Student: The target is a bacterial HicB-like antitoxin of toxin-antitoxin system domain-containing protein: MSSLQTTLFNYTVIFEPELDGGYHVFCPMLQGCHSQGDSFEEALANITEAMELYLDSLLADEEPIPE

The starting antibody Fv, numbered sequentially along each chain, is: VH: QVQLQQSGPRLVRPSQTLSLTCAISGDSITSGSAYWSWIRQSPSRGLEWLGRTLVSYDVYNDYAVSVKSRITVNPDTSRNQFTLQLNSVTPEDTALYYCAREPIGTRRSEEQALEYWGQGTLVTVSS VL: QSALTQPASVSGSPGQSITISCTGTSSYIGRGHYVNWYQQHPDKAPKVLLYEVNKRPSGVSSRFSGSKSGNTASLTISGLQAEDQADYHCSSFKVPVFWVFGGGTKLTVL

Predicted starting complex, target first:
């Protein structure tokens, strides 16, 4: 699973610890691309999937991919 | 249990700013676990999501393209509430306005659903 | 015009099953995006009926079910009852437009 971060287009993701455990996670280059998970591994998998959908949607609409 | 209570003027003149407040009970706006959204509903346009705010380590806002030049959503952490400001209104902004809680998604989709809607505020834009 | 298309109205008799469709493009429905359904009775705020295509929140009857195939999501109500008379809205999430809703479907019972 850790290899998915490299294949996600060299974007930075930010993990914010939650008060009750787990993480909020988001990609600052992709406006509104947020997710969460109960563990680091779950949050990473979830944001990876969210980023893939985000980028697929931009490509389908012929929108520019943020650099 | 989370409850959202709306307040604000119900009549606004064209070119003025529409301003509404949504007070949160049963959850904290600073929890970082949810976005706080504004939605409106009119006969001609149906339900229309307007914008949201998330308060975490920072404040993150997203706005619908159709209104992003005129809208601001502001959290007020000291009062556990958030506001909608919509500038330069026209009669087309006449609608029933709602606030809602939007949990951050835990799956491949980025968001789950809009839940715990406020009671609604009918705002009329008219001379 | 909404990015998600619903029929304006459907009707059915008590005890029947009915289906409400919600059609969009692949970037709204077909690309693994989830679809939500909201039920709205007159003079009330919408209420989450289904989320993530087919998941029911606590307190929602198993008579309500959802599915998705290609670019179309469907809400099915079995054993139709008078209290099911309401407006039904589908919704999906797609950046950069964020939440989008269908135009809504008025269900008339009998």
């Amino acid at each position: 699973m850790s290899s998915l971060q490299t294949t996600l287009f060299n974007y930075t993701v930010i993990f914010e610890p939650e008060l009750d455990g787990g993480y909020h996670v988001f990609c600052p280059m992709l406006q509104g691309c947020h997710s969460q998970g109960d563990s680091f591994e779950e949050a990473l998998a979830n944001i990876t999937e969210a980023m893939e959908l985000y980028l697929d949607s931009l490509l389908a609409d012929e929108e520019p991919i943020p650099e | 249990q989370v409850q959202l209570q709306q307040s604000g003027p119900r009549l606004v003149r064209p070119s003025q700013t529409l301003s509404l407040t949504c007070a949160i009970s049963g959850d904290s706006i600073t929890s970082g676990s949810a976005y706080w959204s504004w939605i409106r509903q009119s006969p001609s346009r149906g339900l229309e999501w307007l914008g949201r705010t998330l308060v975490s380590y920072d404040v993150y806002n997203d706005y619908a393209v159709s209104v992003k030049s005129r809208i601001t959503v502001n959290p007020d952490t000291s009062r556990n509430q958030f506001t909608l400001q919509l500038n330069s209104v026209t009669p087309e902004d006449t609608a029933l306005y709602y606030c809602a809680r939007e949990p951050i998604g835990t799956r491949r989709s980025e968001e789950q659903a809009l839940e715990y809607w406020g009671q609604g505020t009918l705002v009329t834009v008219s001379s | 015009q909404s990015a998600l298309t619903q029929p304006a109205s459907v009707s059915g008799s008590p005890g029947q099953s009915i289906t409400i469709s919600c059609t969009g493009t692949s970037s709204y429905i077909g690309r693994g995006h989830y679809v939500n359904w909201y039920q709205q009775h007159p003079d009330k705020a919408p209420k989450v009926l289904l989320y993530e295509v087919n998941k029911r929140p606590s307190g929602v009857s198993s008579r309500f079910s959802g599915s998705k195939s290609g670019n179309t999501a469907s809400l099915t109500i079995s054993g139709l009852q008078a209290e099911d008379q309401a407006d039904y809205h589908c919704s999906s999430f797609k950046v950069p437009v964020f939440w989008v809703f269908g135009g809504g479907t008025k269900l008339t019972v009998l």

Tutor: All the structures and binding outcomes we discuss are computed, not measured.

Student: Would heavy-chain R108G be expected to raise or lower binding?

Tutor: Neither, most likely, so the starting design remains the incumbent. This CDR-H3 arginine forms a salt bridge with target E49. Glycine instead makes a backbone hydrogen bond to target H34, and heavy-chain T106 gains one to target S35, which may compensate.

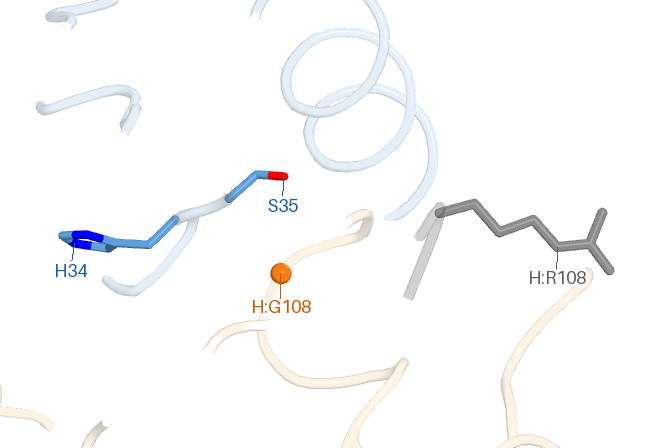
Heavy-chain R108G overlaid near target H34 and S35, with the old residue gray, the new orange and the target blue. Only one of the repeated predictions is pictured each time, with dashes for its possible hydrogen bonds; some don't hold up in repeat predictions, and the text doesn't count them.

Student: Is heavy-chain G32S+I104V an upgrade?

Tutor: Yes, a predicted upgrade, and it becomes the incumbent. In CDR-H1, glycine only grazes target H24, whereas serine hydrogen-bonds to target E18. In CDR-H3, valine loses isoleucine's contact with target H34 but still rests against S35 and Q36, keeping the backbone bond to Q36. The changes arrive together, so neither gets sole credit.

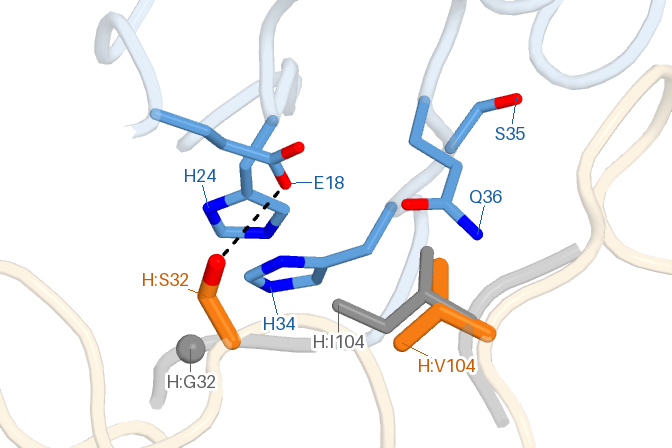
Heavy-chain G32S+I104V with target E18, H24, H34, S35 and Q36.

Student: Is complex formation favoured or disfavoured by heavy-chain Y60S?

Tutor: Disfavoured, in the prediction. This CDR-H2 tyrosine hydrogen-bonds to target E16 and lies against F26 and H34. Serine is probably too short to do both jobs, though the mutant's structure is too uncertain to tell.

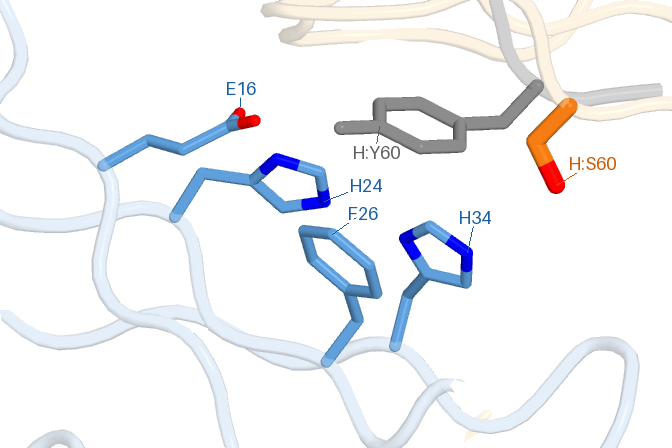
Heavy-chain Y60S with target E16, H24, F26 and H34.

Student: How does heavy-chain Y35F fare against the incumbent?

Tutor: It is predicted to fare far better, and takes over. Either ring at this CDR-H1 position sits against target H34, so the contacts don't explain the gain. Possibly phenylalanine avoids the cost of burying a poorly satisfied hydroxyl.

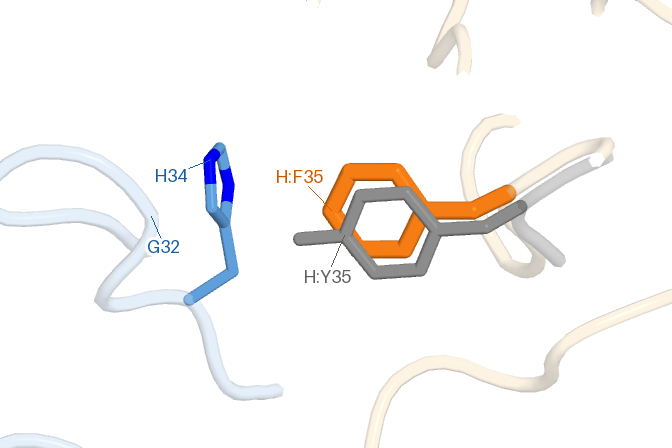
Heavy-chain Y35F beside target G32 and H34.

Student: Weaker or stronger with heavy-chain R107P?

Tutor: Neither, as modelled, so the incumbent stays. CDR-H3 exchanges a salt bridge to target E49 for proline's nonpolar contact with A50 and L53, while heavy-chain T106 meets target N46. The trade appears even.

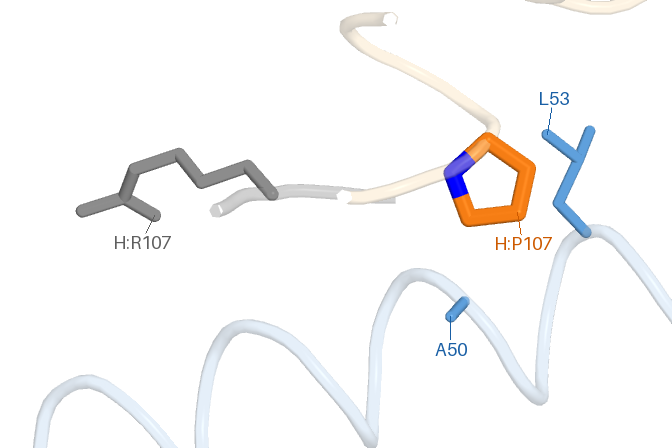
Heavy-chain R107P overlaid near target A50 and L53.

Student: Should heavy-chain V104L raise or lower binding?

Tutor: Binding is expected to stay level, and valine is kept. Leucine still touches target Q36 and reaches H24, but gives up H34, S35 and the backbone bond to Q36. A new contact between light-chain R31 and target D56 may help offset that.

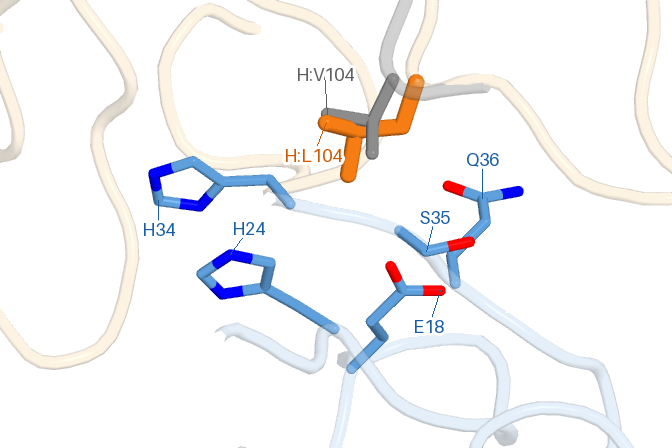
Heavy-chain V104L with target H24, H34, S35 and Q36.

Student: Is heavy-chain G105F an upgrade over the incumbent?

Tutor: Yes, a computed upgrade, and it is carried forward. This CDR-H3 glycine makes backbone bonds to target S35 and Q36. Phenylalanine keeps the first and lays its ring on the target helix at E49, A50 and L53, plausibly burying more nonpolar surface.

The pose also shifts, which may contribute. Heavy-chain S56 and Y57 gain hydrogen bonds to target H24 and the M1 backbone, respectively. Heavy-chain V104 loses its bond to target Q36, and light-chain H33 and F98 leave target L53 and G32.

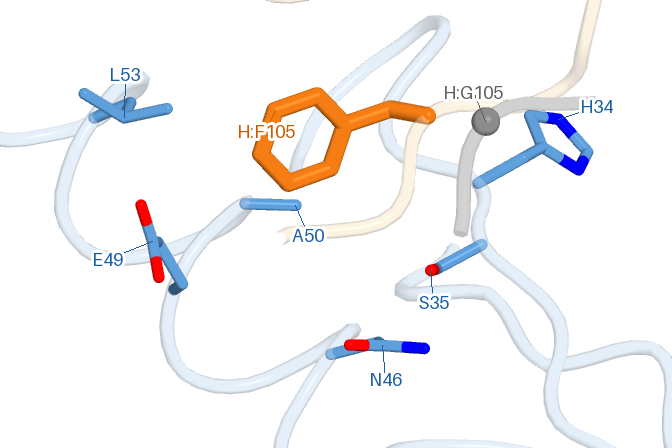
Heavy-chain G105F with target S35, E49, A50 and L53.

Student: Does heavy-chain L54E favour or disfavour the complex?

Tutor: It is predicted to disfavour it. The CDR-H2 leucine rests on target H24. Glutamate keeps that contact and adds hydrogen bonds to target H24 and H34, but heavy-chain Y60 stops packing against target E16. Stripping water from a carboxylate may cost more than those bonds repay.

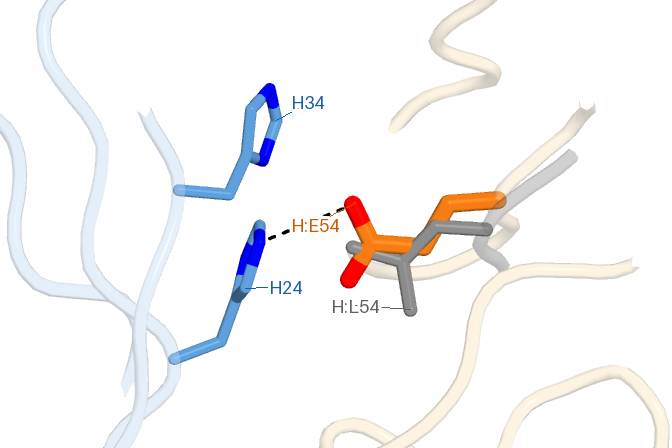
Heavy-chain L54E beside target H24 and H34.

Student: How does the heavy-chain T106R mutant compare?

Tutor: It fares about equally in the prediction and isn't kept. Threonine in CDR-H3 touches target Q36 and N46; arginine hydrogen-bonds to Q36 and forms salt bridges with D38 and E42. Meanwhile light-chain Y34 loses its bond to target E49, and light-chain F98 replaces V97 against target G32. Salt bridges often add little where water competes, which may apply here.

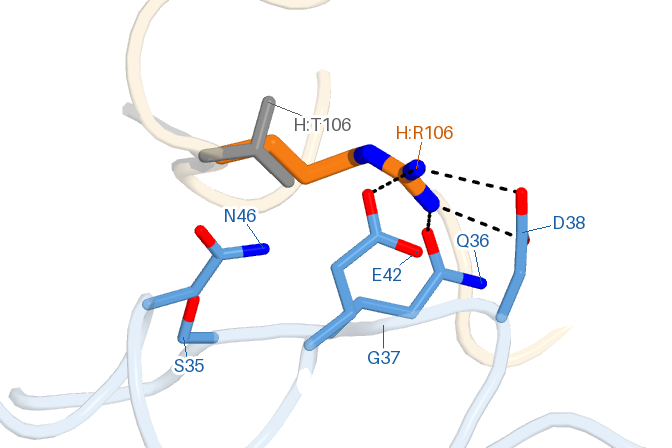
Heavy-chain T106R with target Q36, D38, E42 and N46.

Student: Is binding weaker or stronger with light-chain V95S?

Tutor: Neither, by the computation. The CDR-L3 valine leans on target Y54, while serine only brushes Y54 and S57. Heavy-chain Y57 also loses packing against target M1 and S2. These contacts seem dispensable, but the incumbent stands.

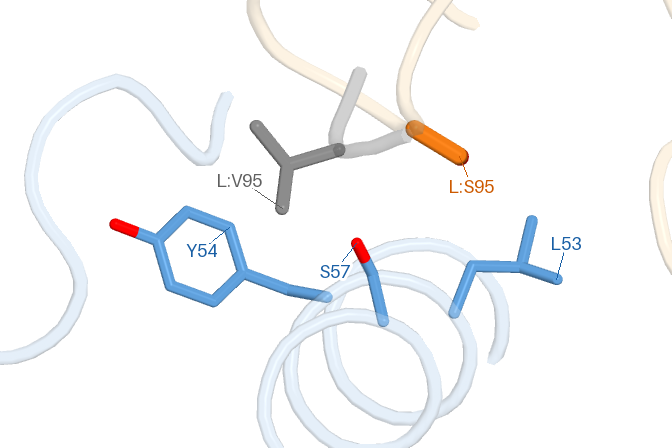
Light-chain V95S near target L53, Y54 and S57.

Student: Would light-chain P96M raise or lower binding?

Tutor: It would likely leave predicted binding unchanged, so proline stays. This CDR-L3 position moves from target A50 and Y54 to L53 and Y54, apparently swapping similar nonpolar contacts. Heavy-chain Y60 loses its packing with target E16.

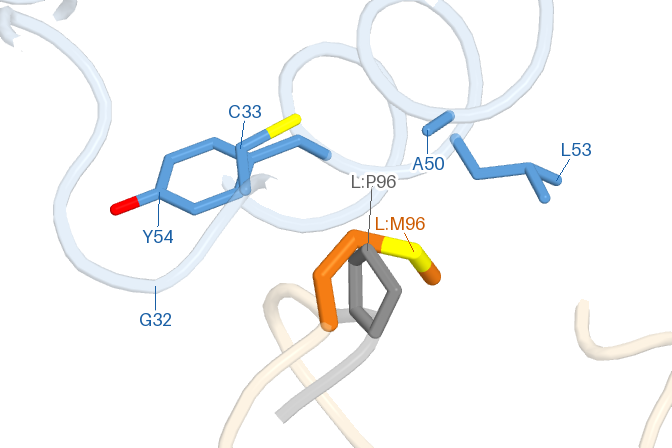
Light-chain P96M with target A50, L53 and Y54.

Student: Is heavy-chain N61H an upgrade?

Tutor: No, it's modelled as a sideways move and is left behind. Both residues bond to target Q31 through the CDR-H2 backbone, so the side chain probably matters little. Heavy-chain Y60 again loses packing with target E16, suggesting that this loss alone doesn't explain heavy-chain L54E.

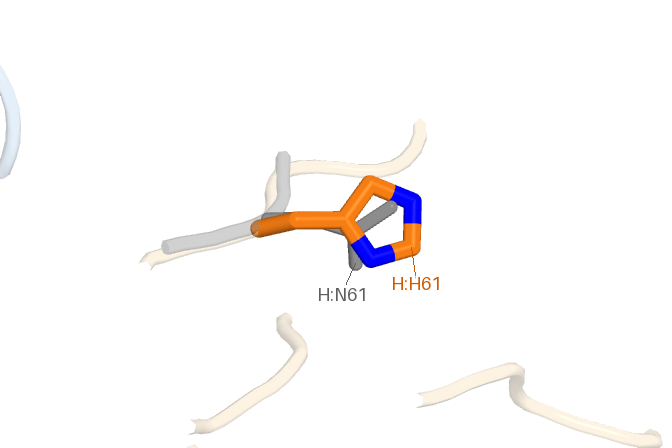
Heavy-chain N61H, with no target residue near enough to draw.

Student: Is complex formation favoured by light-chain P96V?

Tutor: Formation is predicted to be about unaffected, and the incumbent holds. Valine keeps proline's contact with target Y54 but not A50, and light-chain Y34 loses its bond to target E49. Touching target Y54, as proline, methionine and valine all do, may be enough.

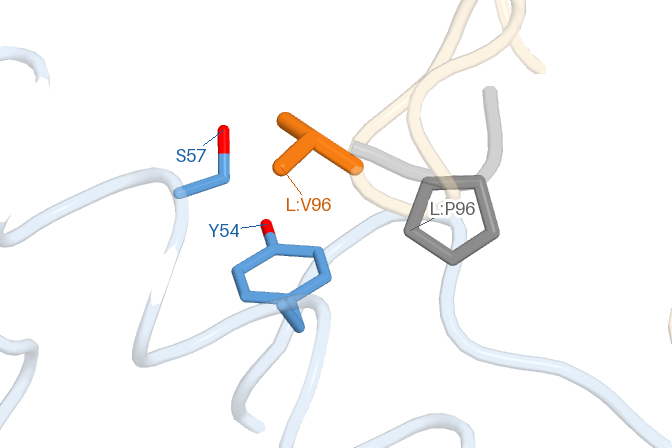
Light-chain P96V overlaid near target Y54 and S57.

Student: Briefly, how does heavy-chain S33N fare?

Tutor: About equally, as computed, so serine remains. Either residue at this CDR-H1 position merely skims target Q36, which may explain the indifference. Heavy-chain Y57 slips off target S2 without evident cost.

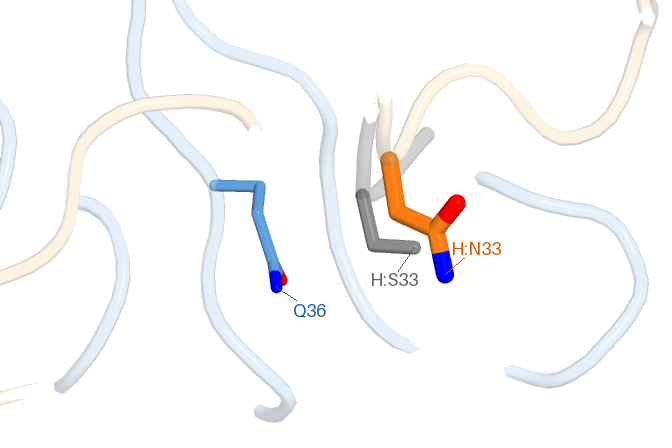
Heavy-chain S33N near target Q36.

Student: Weaker or stronger: heavy-chain V104A + light-chain R31F?

Tutor: Far weaker, according to the prediction. Valine covers target H34, S35 and Q36, whereas alanine scarcely reaches Q36. In CDR-L1, arginine's salt bridge to target D56 gives way to a ring against A60. Heavy-chain S56 loses packing with target H24, and heavy-chain Y57 lets go of target M1. New packing by heavy-chain F105 at target S35 and light-chain F98 at target G32 apparently cannot compensate. Either change, or both, could be responsible.

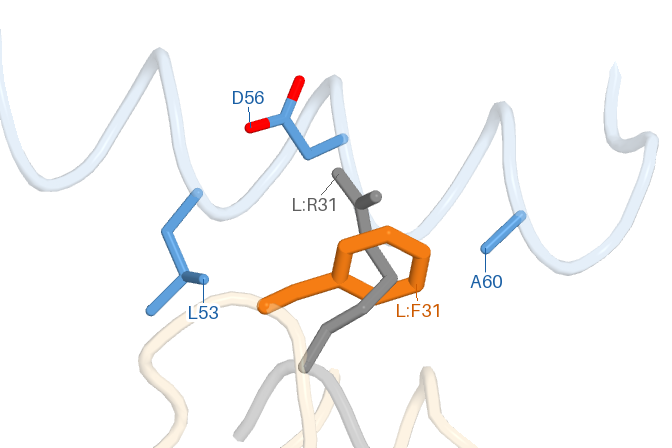
Light-chain R31F with target L53, D56 and A60.

Student: Would you expect light-chain Y34I to raise or lower binding?

Tutor: Neither; expected binding is similar, and tyrosine stays. Its hydrogen bond from CDR-L1 to target E49 disappears, and isoleucine finds no lasting contact. Light-chain K94 also loses its salt bridge to target E63, so neither interaction seems essential.

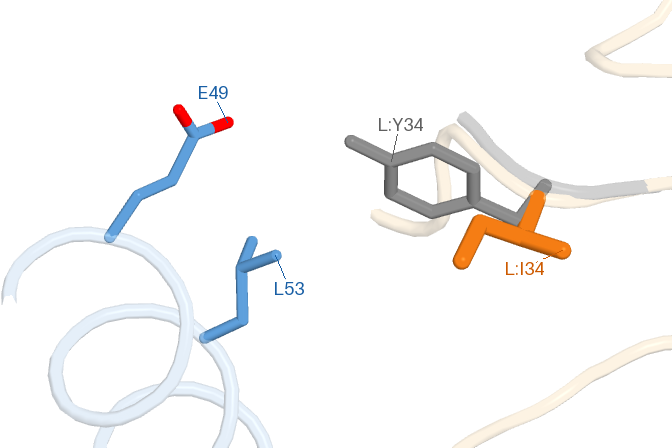
Light-chain Y34I near target E49 and L53.

Student: Which design is best overall?

Tutor: The one with heavy-chain G32S+Y35F+I104V+G105F, predicted to bind far better than the start, with a confidently modelled interface: VH: QVQLQQSGPRLVRPSQTLSLTCAISGDSITSSSAFWSWIRQSPSRGLEWLGRTLVSYDVYNDYAVSVKSRITVNPDTSRNQFTLQLNSVTPEDTALYYCAREPVFTRRSEEQALEYWGQGTLVTVSS VL: QSALTQPASVSGSPGQSITISCTGTSSYIGRGHYVNWYQQHPDKAPKVLLYEVNKRPSGVSSRFSGSKSGNTASLTISGLQAEDQADYHCSSFKVPVFWVFGGGTKLTVL

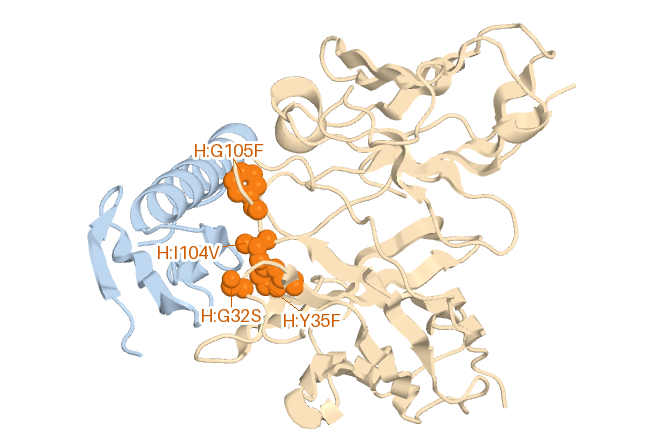
The final complex, with the target pale blue, the binder pale orange and changed side chains as orange spheres.

Student: What does this target want from a binder?

Tutor: The predictions favour heavy-chain rings: F35 against target H34, F105 on the target helix at E49, A50 and L53, and Y60 lying on target F26 and H34 while bonding to E16. They also favour aliphatic side chains along the target's strands, with heavy-chain L54 at target H24 and valine or leucine at heavy-chain 104 beside target Q36. Heavy-chain S32 near target E18 and light-chain R31 opposite target D56 look worth keeping, though neither is tested alone.

Heavy-chain 106 to 108 and light-chain 95 and 96 tolerate the changes tried, and extra polar contacts don't guarantee a predicted gain. The predictions argue against shrinking heavy-chain Y60 to serine, restoring the hydroxyl at heavy-chain 35, putting glutamate at heavy-chain 54, or combining alanine at heavy-chain 104 with phenylalanine at light-chain 31.